# Designing a minibinder against a MerR-type HTH domain protein

The target is the HTH merR-type domain-containing protein from Levilactobacillus.

Target sequence: MSQYLFLKKDKIRLLSSQLDSLYWLLVSSEGSSSMTTYTTKQVADRLNMSVSQLQYYDQLGIIPDLQRTANGYRQFTAANVTWLTQVKVFIDSGMPLKDIQRLTTLVLAGKRQTAAQQNAIIADHLAHLKHRQAETAAQITFIENFLAEHPTD

Starting binder, a minibinder and the first reference: GPLTLREALRQLQRIVRQARADVAAFEARDDDDEDIEGAYRELRRAQARAGEQLKAVLERLARETDDPDIRDFALSVLELVQRIFGGFLAPD

Predicted structure:
Amino acid sequence: MSQYLFLKKDKIRLLSSQLDSLYWLLVSSEGSSSMTTYTTKQVADRLNMSVSQLQYYDQLGIIPDLQRTANGYRQFTAANVTWLTQVKVFIDSGMPLKDIQRLTTLVLAGKRQTAAQQNAIIADHLAHLKHRQAETAAQITFIENFLAEHPTD
Amino acid sequence: GPLTLREALRQLQRIVRQARADVAAFEARDDDDEDIEGAYRELRRAQARAGEQLKAVLERLARETDDPDIRDFALSVLELVQRIFGGFLAPD
């Protein structure tokens, strides 16, 4: 029961966070005769990243088609925000930034044409996560048995 | 007439606001709620309905707009919607 509820709570927490980001995107798009763009600070605040992190991700080439003003300031589009919202799951789950770079390069080369290569990278990351999950489950079982055999007050 | 960006945003915001409220209502339940599994199934059904409603509005916006910037917006948000709800609704 505890592990079942724990897994559902994490899944719901992720959903809640993603719905909040979606809601922000929809609200912030109001009132423009052209599509709204966002500053680095606005995106950082919404995605719970630092400005330095987003600048670093831009330098690594993992934000496709990022535009700049005539003065050199970054202009994030809705497409950039939706990409970063999705990629944040890969980042937070520990996908190496090098693999995220490879995903971005494949998307820019042709999202549909390179889908198999994209899926291979994602599937490898998923296999790593599942391996870590199994290790953690075994460790939990060991510790539960340890506690059951050494009862205290 | 054709669905405008403003009309679409109002509909999308309303749907997402309800989806967020449904999650918050589930999260407010006590951990020892004897009906928690039934409540979770209800939450999944509500999110499935929200996902389909969002999809329908975004597809209509993309189809009906003459503005390529609005079409790109609709398609980008549609992709995000499909990943959010597809991820949550995927079988455990």
């Amino acid at each position: 029961m505890s592990q079942y509820l724990f897994l559902k709570k994490d899944k719901i927490r992720l959903l809640s966070s993603q719905l909040d980001s979606l809601y922000w995107l929809l609200v912030s798009s109001e009132g423009s005769s052209s599509m709204t763009t966002y500053t680095t600070k606005q995106v950082a605040d919404r995605l719970n990243m630092s400005v330095s992190q987003l600048q670093y991700y831009d330098q690594l080439g993992i934000i496709p088609d990022l535009q700049r003003t005539a003065n050199g300031y970054r202009q994030f589009t809705a497409a950039n925000v939706t990409w970063l919202t999705q990629v944040k799951v890969f980042i937070d789950s520990g996908m190496p930034l090098k693999d995220i770079q490879r995903l971005t390069t494949l998307v820019l080369a042709g999202k549909r044409q390179t889908a198999a290569q994209q899926n291979a990278i994602i599937a490898d990351h998923l296999a790593h996560l599942k391996h870590r999950q199994a290790e953690t489950a075994a460790q939990i079982t060991f510790i539960e048995n340890f506690l059951a055999e050494h009862p205290t007050d | 007439g054709p669905l405008t960006l403003r009309e679409a945003l109002r509909q999308l915001q309303r749907i997402v606001r309800q989806a967020r409220a449904d999650v918050a209502a589930f999260e407010a339940r006590d951990d020892d709620d004897e009906d928690i599994e039934g409540a979770y199934r209800e939450l999944r059904r509500a999110q499935a309905r929200a996902g389909e409603q969002l999809k329908a509005v975004l597809e209509r916006l993309a189809r009906e707009t003459d503005d390529p910037d609005i079409r790109d917006f609709a398609l980008s948000v549609l992709e995000l919607v499909q990943r959010i709800f597809g991820g949550f609704l995927a079988p455990d």

The structures and the outcomes below are all computed, not measured, so experiments might show different effects on binding.

## The Lys11 and Ile12 region

Step 1 combined F26Y in helix 1 with F88G near the end of helix 3. The pair was predicted to bind about as tightly as the reference, which stayed unchanged. Tyr26 kept its predecessor's contact with the target's Ile12. Phe88 had rested against the target's Lys11 and Leu15, with its backbone hydrogen-bonded to Lys11; Gly88 held none of this steadily. The contacts don't explain why so visible a loss cost nothing in the prediction.

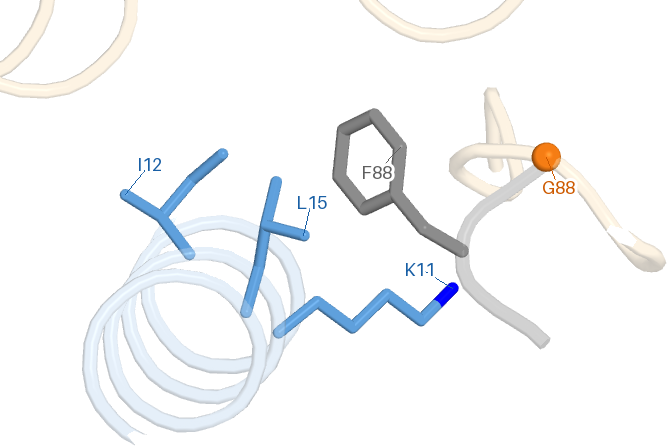
Close-up of F88G, with the old side chain in gray, the new one in orange and the target's Lys11, Ile12 and Leu15 in blue. Here and below, any dashes link polar atoms that lie close in one sampled model; only those that persist from model to model count as bonds in the text.

## Helix 3 by Thr82 to Gln86, and helix 1 by Leu26

Step 2 made two mutations in helix 3, L80F and R83N. The double mutant was predicted to bind better and became the new reference. Leu80 had touched the target's Thr82 and Thr85; Phe80 kept both and added Leu22 and Gln86. Asn83 preserved Arg83's hydrogen bond and contact with Gln86. The larger aromatic ring probably helped by covering more of the target, but the mutations were not separated.

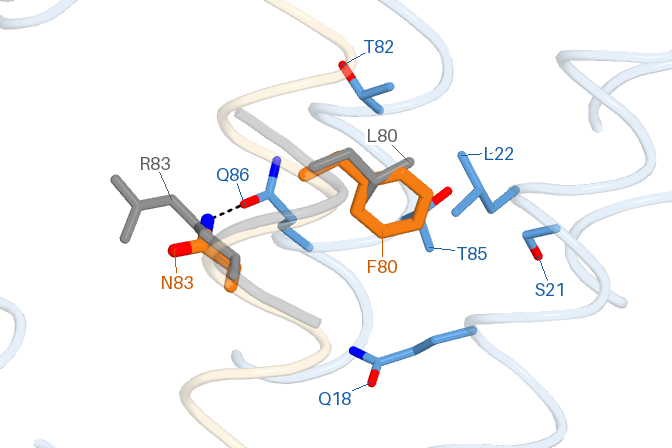
Close-up of L80F and R83N, with the target's Gln18, Ser21, Leu22, Thr82, Thr85 and Gln86.

Step 3 paired Q13L in helix 1 with E37L in helix 2. Predicted affinity was essentially unchanged, and the reference stayed. Gln13 had touched the target's Tyr23, Leu26 and Val27, and its side chain had hydrogen-bonded to Glu30 and to the backbone of Leu26. Leu13 kept the contacts but not the hydrogen bonds. Leu37 sat more firmly against the target's Tyr4 than Glu37 had. Greater apolar contact may have roughly offset the lost polar bonds.

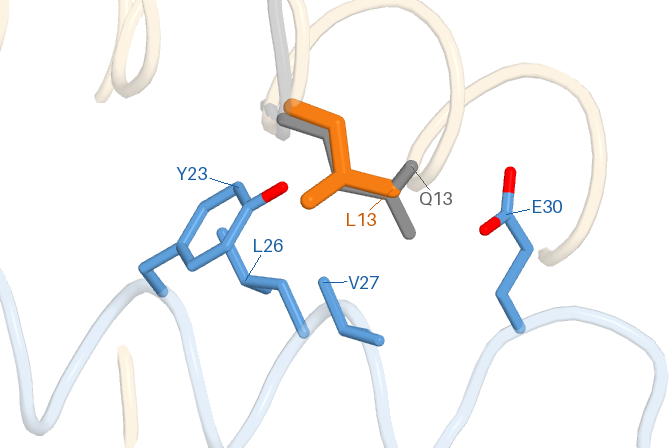
Close-up of Q13L, with the target's Tyr23, Leu26, Val27 and Glu30.

## Along helix 1, from Leu15 to Leu26

Step 4 was a single mutation, V23I, in the middle of helix 1. It outperformed the reference in silico and replaced it. Val23 had rested against the target's Leu15; Ile23 kept that contact and also reached Ser16. A few contacts elsewhere disappeared, including the one between the binder's Ala19 and the target's Leu19. The slightly larger apolar side chain probably fills the space beside Leu15 better.

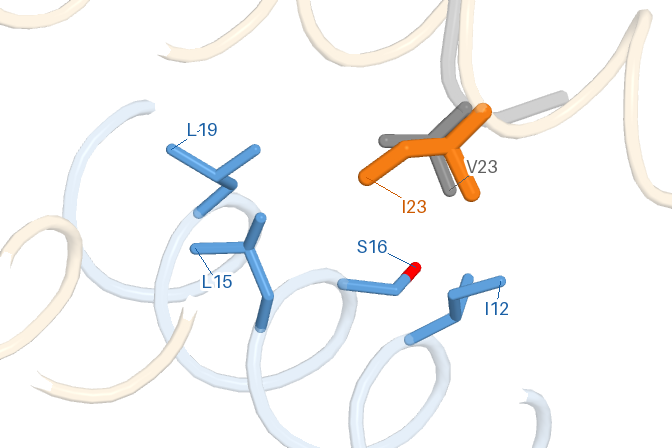
Close-up of V23I, with the target's Ile12, Leu15, Ser16 and Leu19.

Step 5 tested L12H, also alone and also in helix 1. It was predicted to bind far more weakly, so the reference held. His12 still touched the target's Leu26, as Leu12 had, but the whole modelled binder shifted. Lost with the shift were the salt bridge from the binder's Asp31 to the target's Lys9 and the contact between Phe73 and Ala78. A likely reason is that histidine is too polar to suit the apolar Leu26.

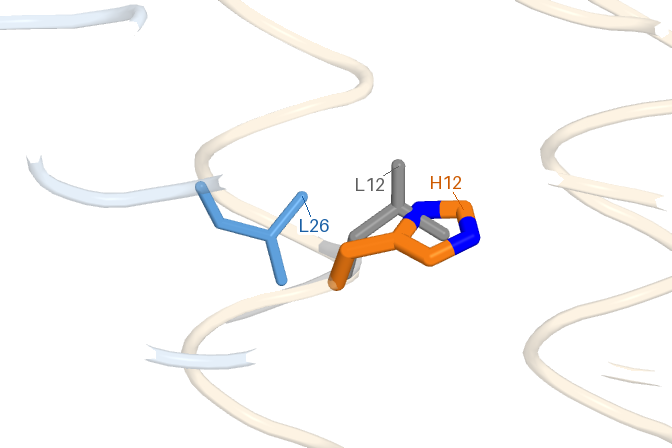
Close-up of L12H, with the old binder laid onto the new pose and the target's Leu26 shown.

## Helix 3 by Leu15 and Gln18

Step 6 joined E37V in helix 2 to I84R in helix 3. The pair underperformed heavily in silico and was not kept. Val37 gained contact with the target's Tyr4, where Glu37 had no steady partner. Ile84 had lain against the target's Leu15 and Gln18; Arg84 hydrogen-bonded to Gln18 and touched Gln86, but left Leu15. Placing a charge where an apolar side chain had met Leu15 may be the cause, though E37V was not tested apart.

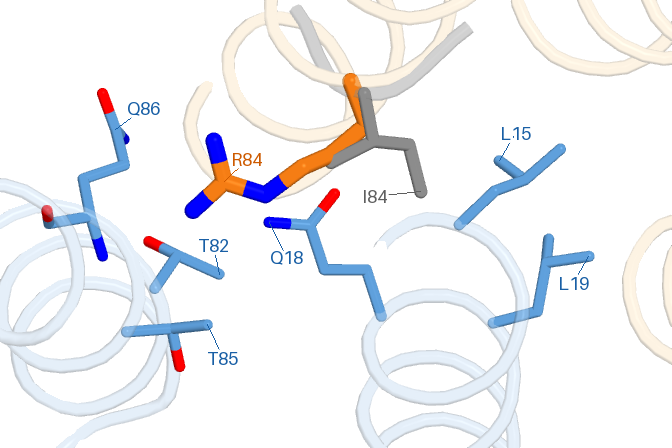
Close-up of I84R, with the target's Leu15, Gln18, Leu19, Thr82, Thr85 and Gln86.

Step 7 brought together L5Q, near the start of helix 1, and F88S in helix 3. Predicted affinity decreased, and the reference stayed. Position 5 made only slight contact with the target, by Ser32, before and after. Phe88 had covered Lys11, Ile12 and Leu15 and hydrogen-bonded to Lys11 through its backbone; Ser88 kept only Leu15. Serine's small, polar side chain probably gives up apolar contact here, although F88G had cost nothing alongside F26Y.

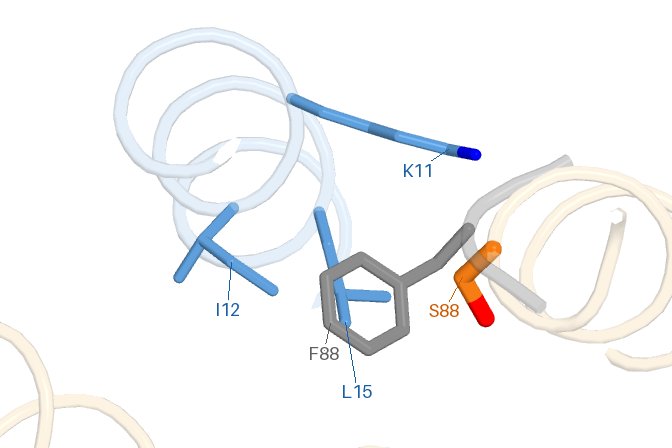
Close-up of F88S, with the target's Lys11, Ile12 and Leu15.

## Helix 1, away from the target and by Ser29

Step 8 changed one helix 1 residue, Q18R. It was predicted to bind about as well as the reference, which was retained. Neither Gln18 nor Arg18 of the binder had a steady contact with the target. With nothing in reach, the added positive charge had little to act on.

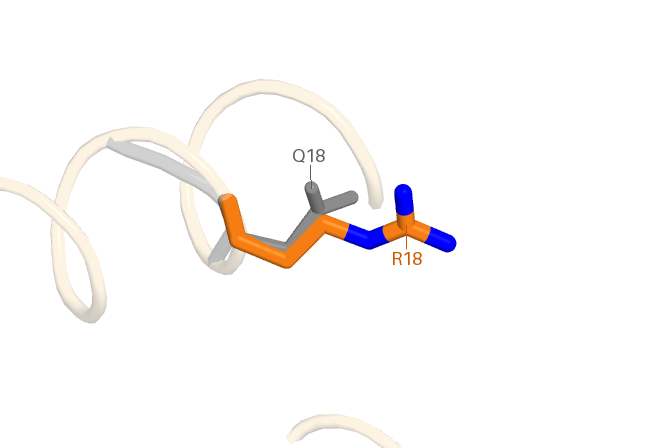
Close-up of Q18R, where no target residue is close enough to be drawn.

Step 9 mutated two helix 1 positions, L9F and Q13R. The result was no clear change in predicted affinity, and the mutations were not carried forward. Phe9 kept Leu9's contacts with the target's Leu26 and Ser29 and added Glu30. Arg13 still touched Tyr23, Leu26, Val27 and Glu30, but Gln13's hydrogen bonds were gone. As with Leu13, retained contact may have made up for those bonds.

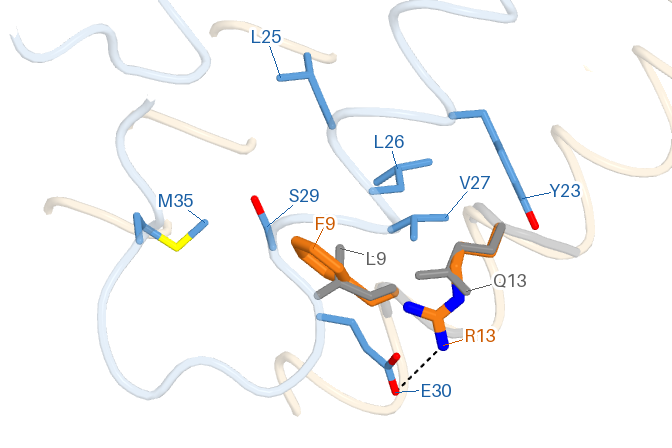
Close-up of L9F and Q13R, with the target's Tyr23, Leu25, Leu26, Val27, Ser29, Glu30 and Met35.

## Between helix 1 and helix 3, around Leu22 and Leu26

Step 10 combined Q13N in helix 1 with F80H in helix 3. This pair was predicted to bind much worse, leaving the reference in place. Asn13 kept the hydrogen bond to the target's Glu30 but lost contact with Tyr23 and Val27. Phe80 had lain against Gln18, Leu22, Thr82, Thr85 and Gln86; His80 made only slight contact with Leu22 and Leu25. Losing so much aromatic coverage may explain the drop, but the two mutations cannot be told apart.

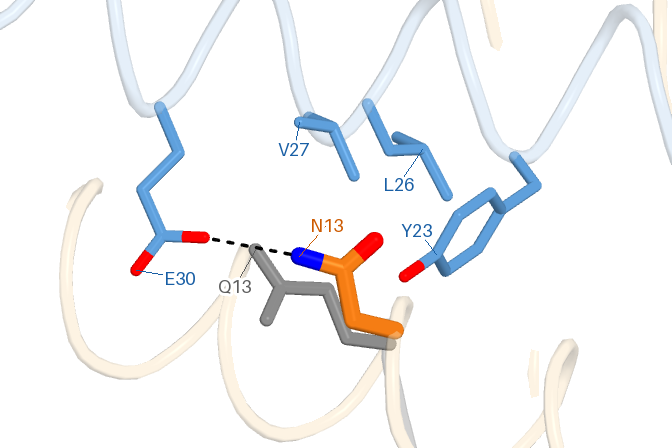
Close-up of Q13N, with the old binder laid onto the new pose and the target's Tyr23, Leu26, Val27 and Glu30.

Step 11 revisited position 13 with Q13I and added V77L in helix 3. Together they were predicted to bind more tightly, and the double mutant became the reference. Ile13 touched the target's Leu26, Val27 and Glu30, without Gln13's hydrogen bonds or its contact with Tyr23. Leu77 lay firmly against the target's Leu22, which Val77 had only grazed. Better apolar contact with Leu22 is a plausible reason, though this step does not show how the gain was shared.

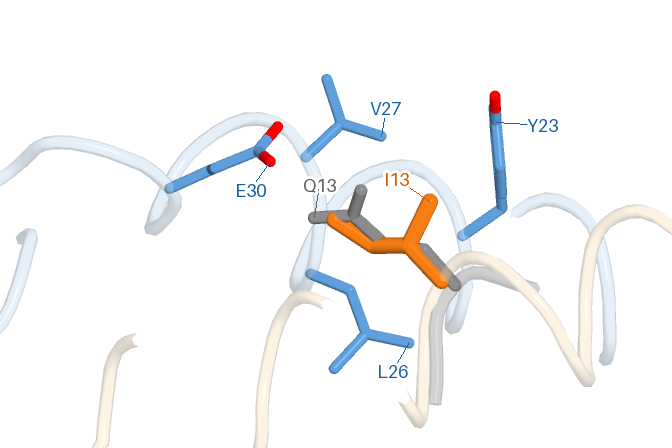
Close-up of Q13I, with the target's Tyr23, Leu26, Val27 and Glu30.

Step 12 trimmed two side chains, with E27D in helix 1 and V81A in helix 3. Predicted affinity barely moved, and the reference was unchanged. Asp27 had a weaker contact with the target's Ile12 than Glu27, while Ala81 lost Val81's slight contact with Leu22. These were minor contacts to begin with, which fits the small effect.

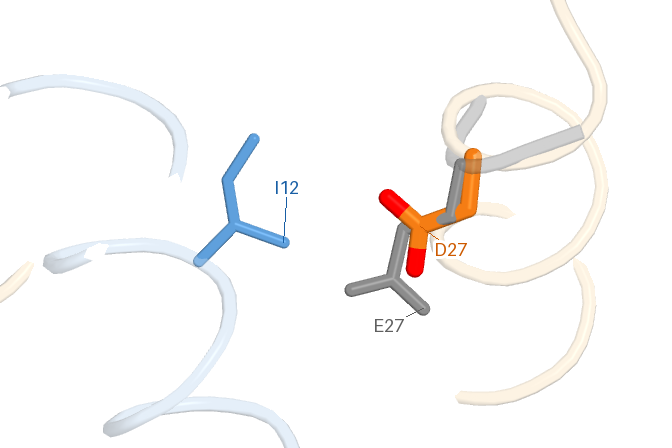
Close-up of E27D, with the target's Ile12.

Step 13 paired I23L in helix 1 with F80Q in helix 3. The pair was predicted to bind more weakly and was dropped. Leu23 still met the target's Leu15 and Ser16, as Ile23 had. Gln80 retained only slight contact with Leu22 and Leu25, and the modelled binder shifted. The loss of Phe80's broad aromatic contact is the likelier reason, but I23L cannot be ruled out.

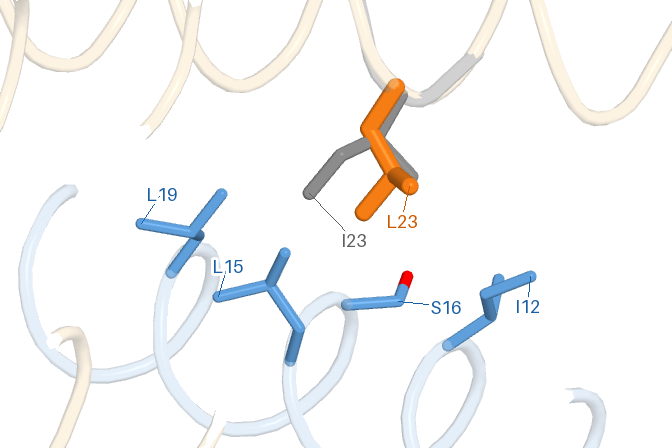
Close-up of I23L, with the old binder laid onto the new pose and the target's Ile12, Leu15, Ser16 and Leu19.

## The Ser29, Met35 and Ala78 edge

Step 14 tested L9N alone in helix 1. It matched the reference in silico, which therefore stayed. Leu9 had rested against the target's Leu26 and Ser29; Asn9 instead used its side chain to hydrogen-bond to the backbone of Ser29. That polar bond may have compensated for the lost apolar contact.

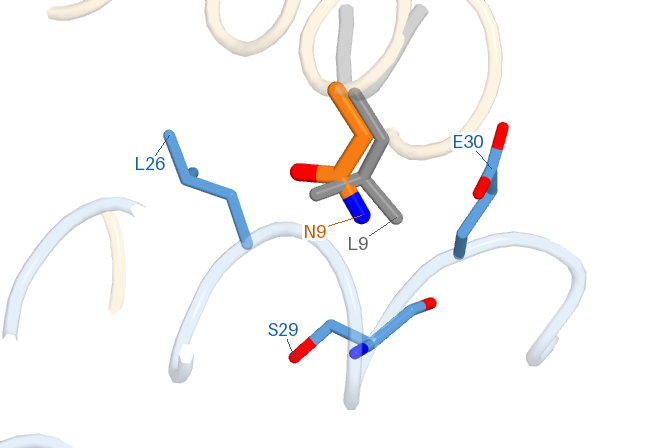
Close-up of L9N, with the target's Leu26, Ser29 and Glu30.

Step 15 was L77G, a single mutation in helix 3. It was predicted to bind far worse, and the reference was kept. Leu77's contact with the target's Leu22 vanished, as did nearby contacts from the binder's Phe73 to Met35 and Ala78 and from Ser76 to Ala79. Glycine has no side chain to offer Leu22, and it can also loosen a helix.

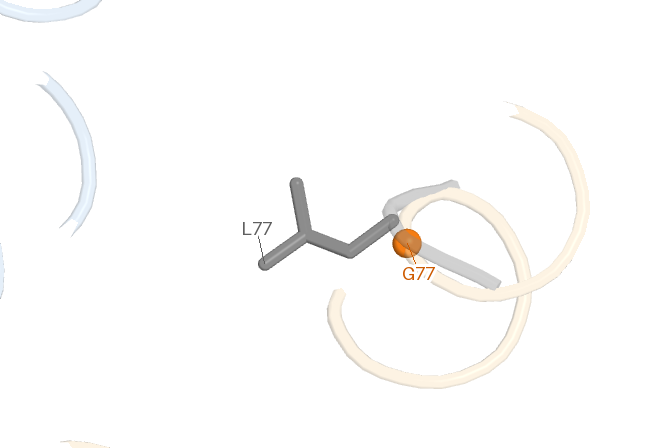
Close-up of L77G, with the old binder laid onto the new pose and no target residue close enough to be drawn.

Step 16 put F73H in helix 3 together with D92E in the loop at the binder's end. Predicted affinity fell, so neither was carried forward. His73 kept Phe73's contact with the target's Met35 but lost Ala78. Glu92 held the salt bridge to Lys11 and added one to Lys8. Since the charged contacts grew, the more polar ring at position 73 is the likelier cause, though this was not isolated.

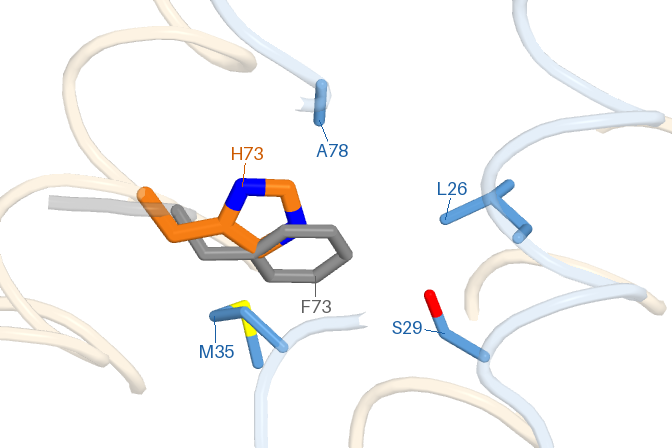
Close-up of F73H, with the target's Leu26, Ser29, Met35 and Ala78.

## Helix 1 by Leu15, and helix 2 by Tyr4

Step 17 combined I23A in helix 1 with I36V at the start of helix 2. Predicted binding was about level with the reference, which remained in place. Ala23 made only slight contact with the target's Ile12 and Ser16, losing Leu15. Val36 touched Tyr4 and Leu5 more firmly than Ile36 had, and the binder's Glu27 gained hydrogen bonds to Lys9 and Ser16. These new contacts may have offset the smaller side chain at position 23.

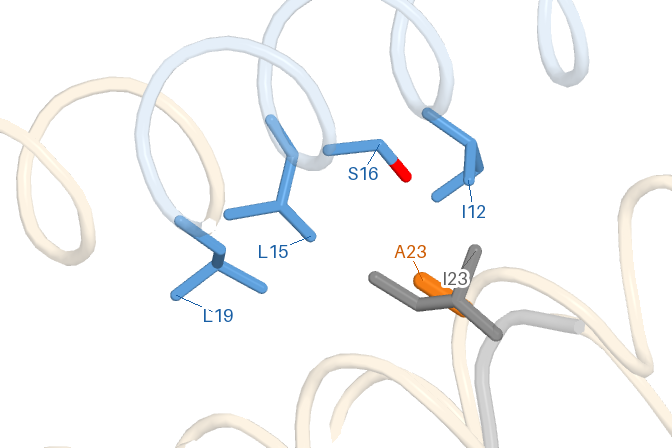
Close-up of I23A, with the target's Ile12, Leu15, Ser16 and Leu19.

## The best design and what this target wants

The best design is the reference set in step 11. It carries Q13I, V23I, V77L, L80F and R83N, and is predicted to bind far better than the starting binder.

Final binder: GPLTLREALRQLIRIVRQARADIAAFEARDDDDEDIEGAYRELRRAQARAGEQLKAVLERLARETDDPDIRDFALSLLEFVQNIFGGFLAPD

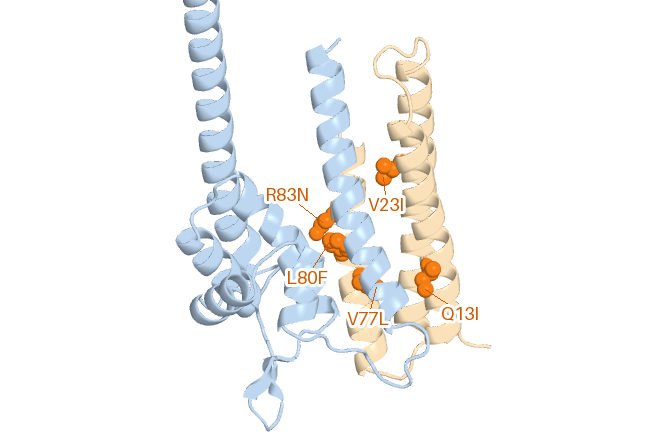
The whole final complex, with the target in pale blue, the binder in pale orange and the side chains that differ from the start as orange spheres.

The predictions favor an apolar binder surface against the target's Leu15, Leu22 and Leu26. The clearest evidence comes from single mutations: leucine is strongly preferred to histidine at position 12 and to glycine at 77, and isoleucine to valine at 23. Position 23 is not rigid, however, since alanine held level alongside I36V.

At position 80, a large aromatic side chain looks best for spanning Leu22, Thr82, Thr85 and Gln86. Histidine and glutamine both accompanied losses there, though always with a second mutation. Apolar side chains also seem preferable at 73 and 84, with the same caution. Position 88 is unsettled: serine came with a loss, glycine did not.

Position 13 accepted leucine or arginine without clear change, and isoleucine was part of a gain. Position 9 tolerated phenylalanine and asparagine, and position 18, which has no steady contact with the target, is free to serve other needs.

Salt bridges from the binder's Arg20 to the target's Asp20, and from Asp31, Glu79 and Asp92 to its lysines, are worth keeping as a precaution, although no step tested their removal directly. Above all, the predictions advise against placing polar or missing side chains where the binder meets the target's leucines.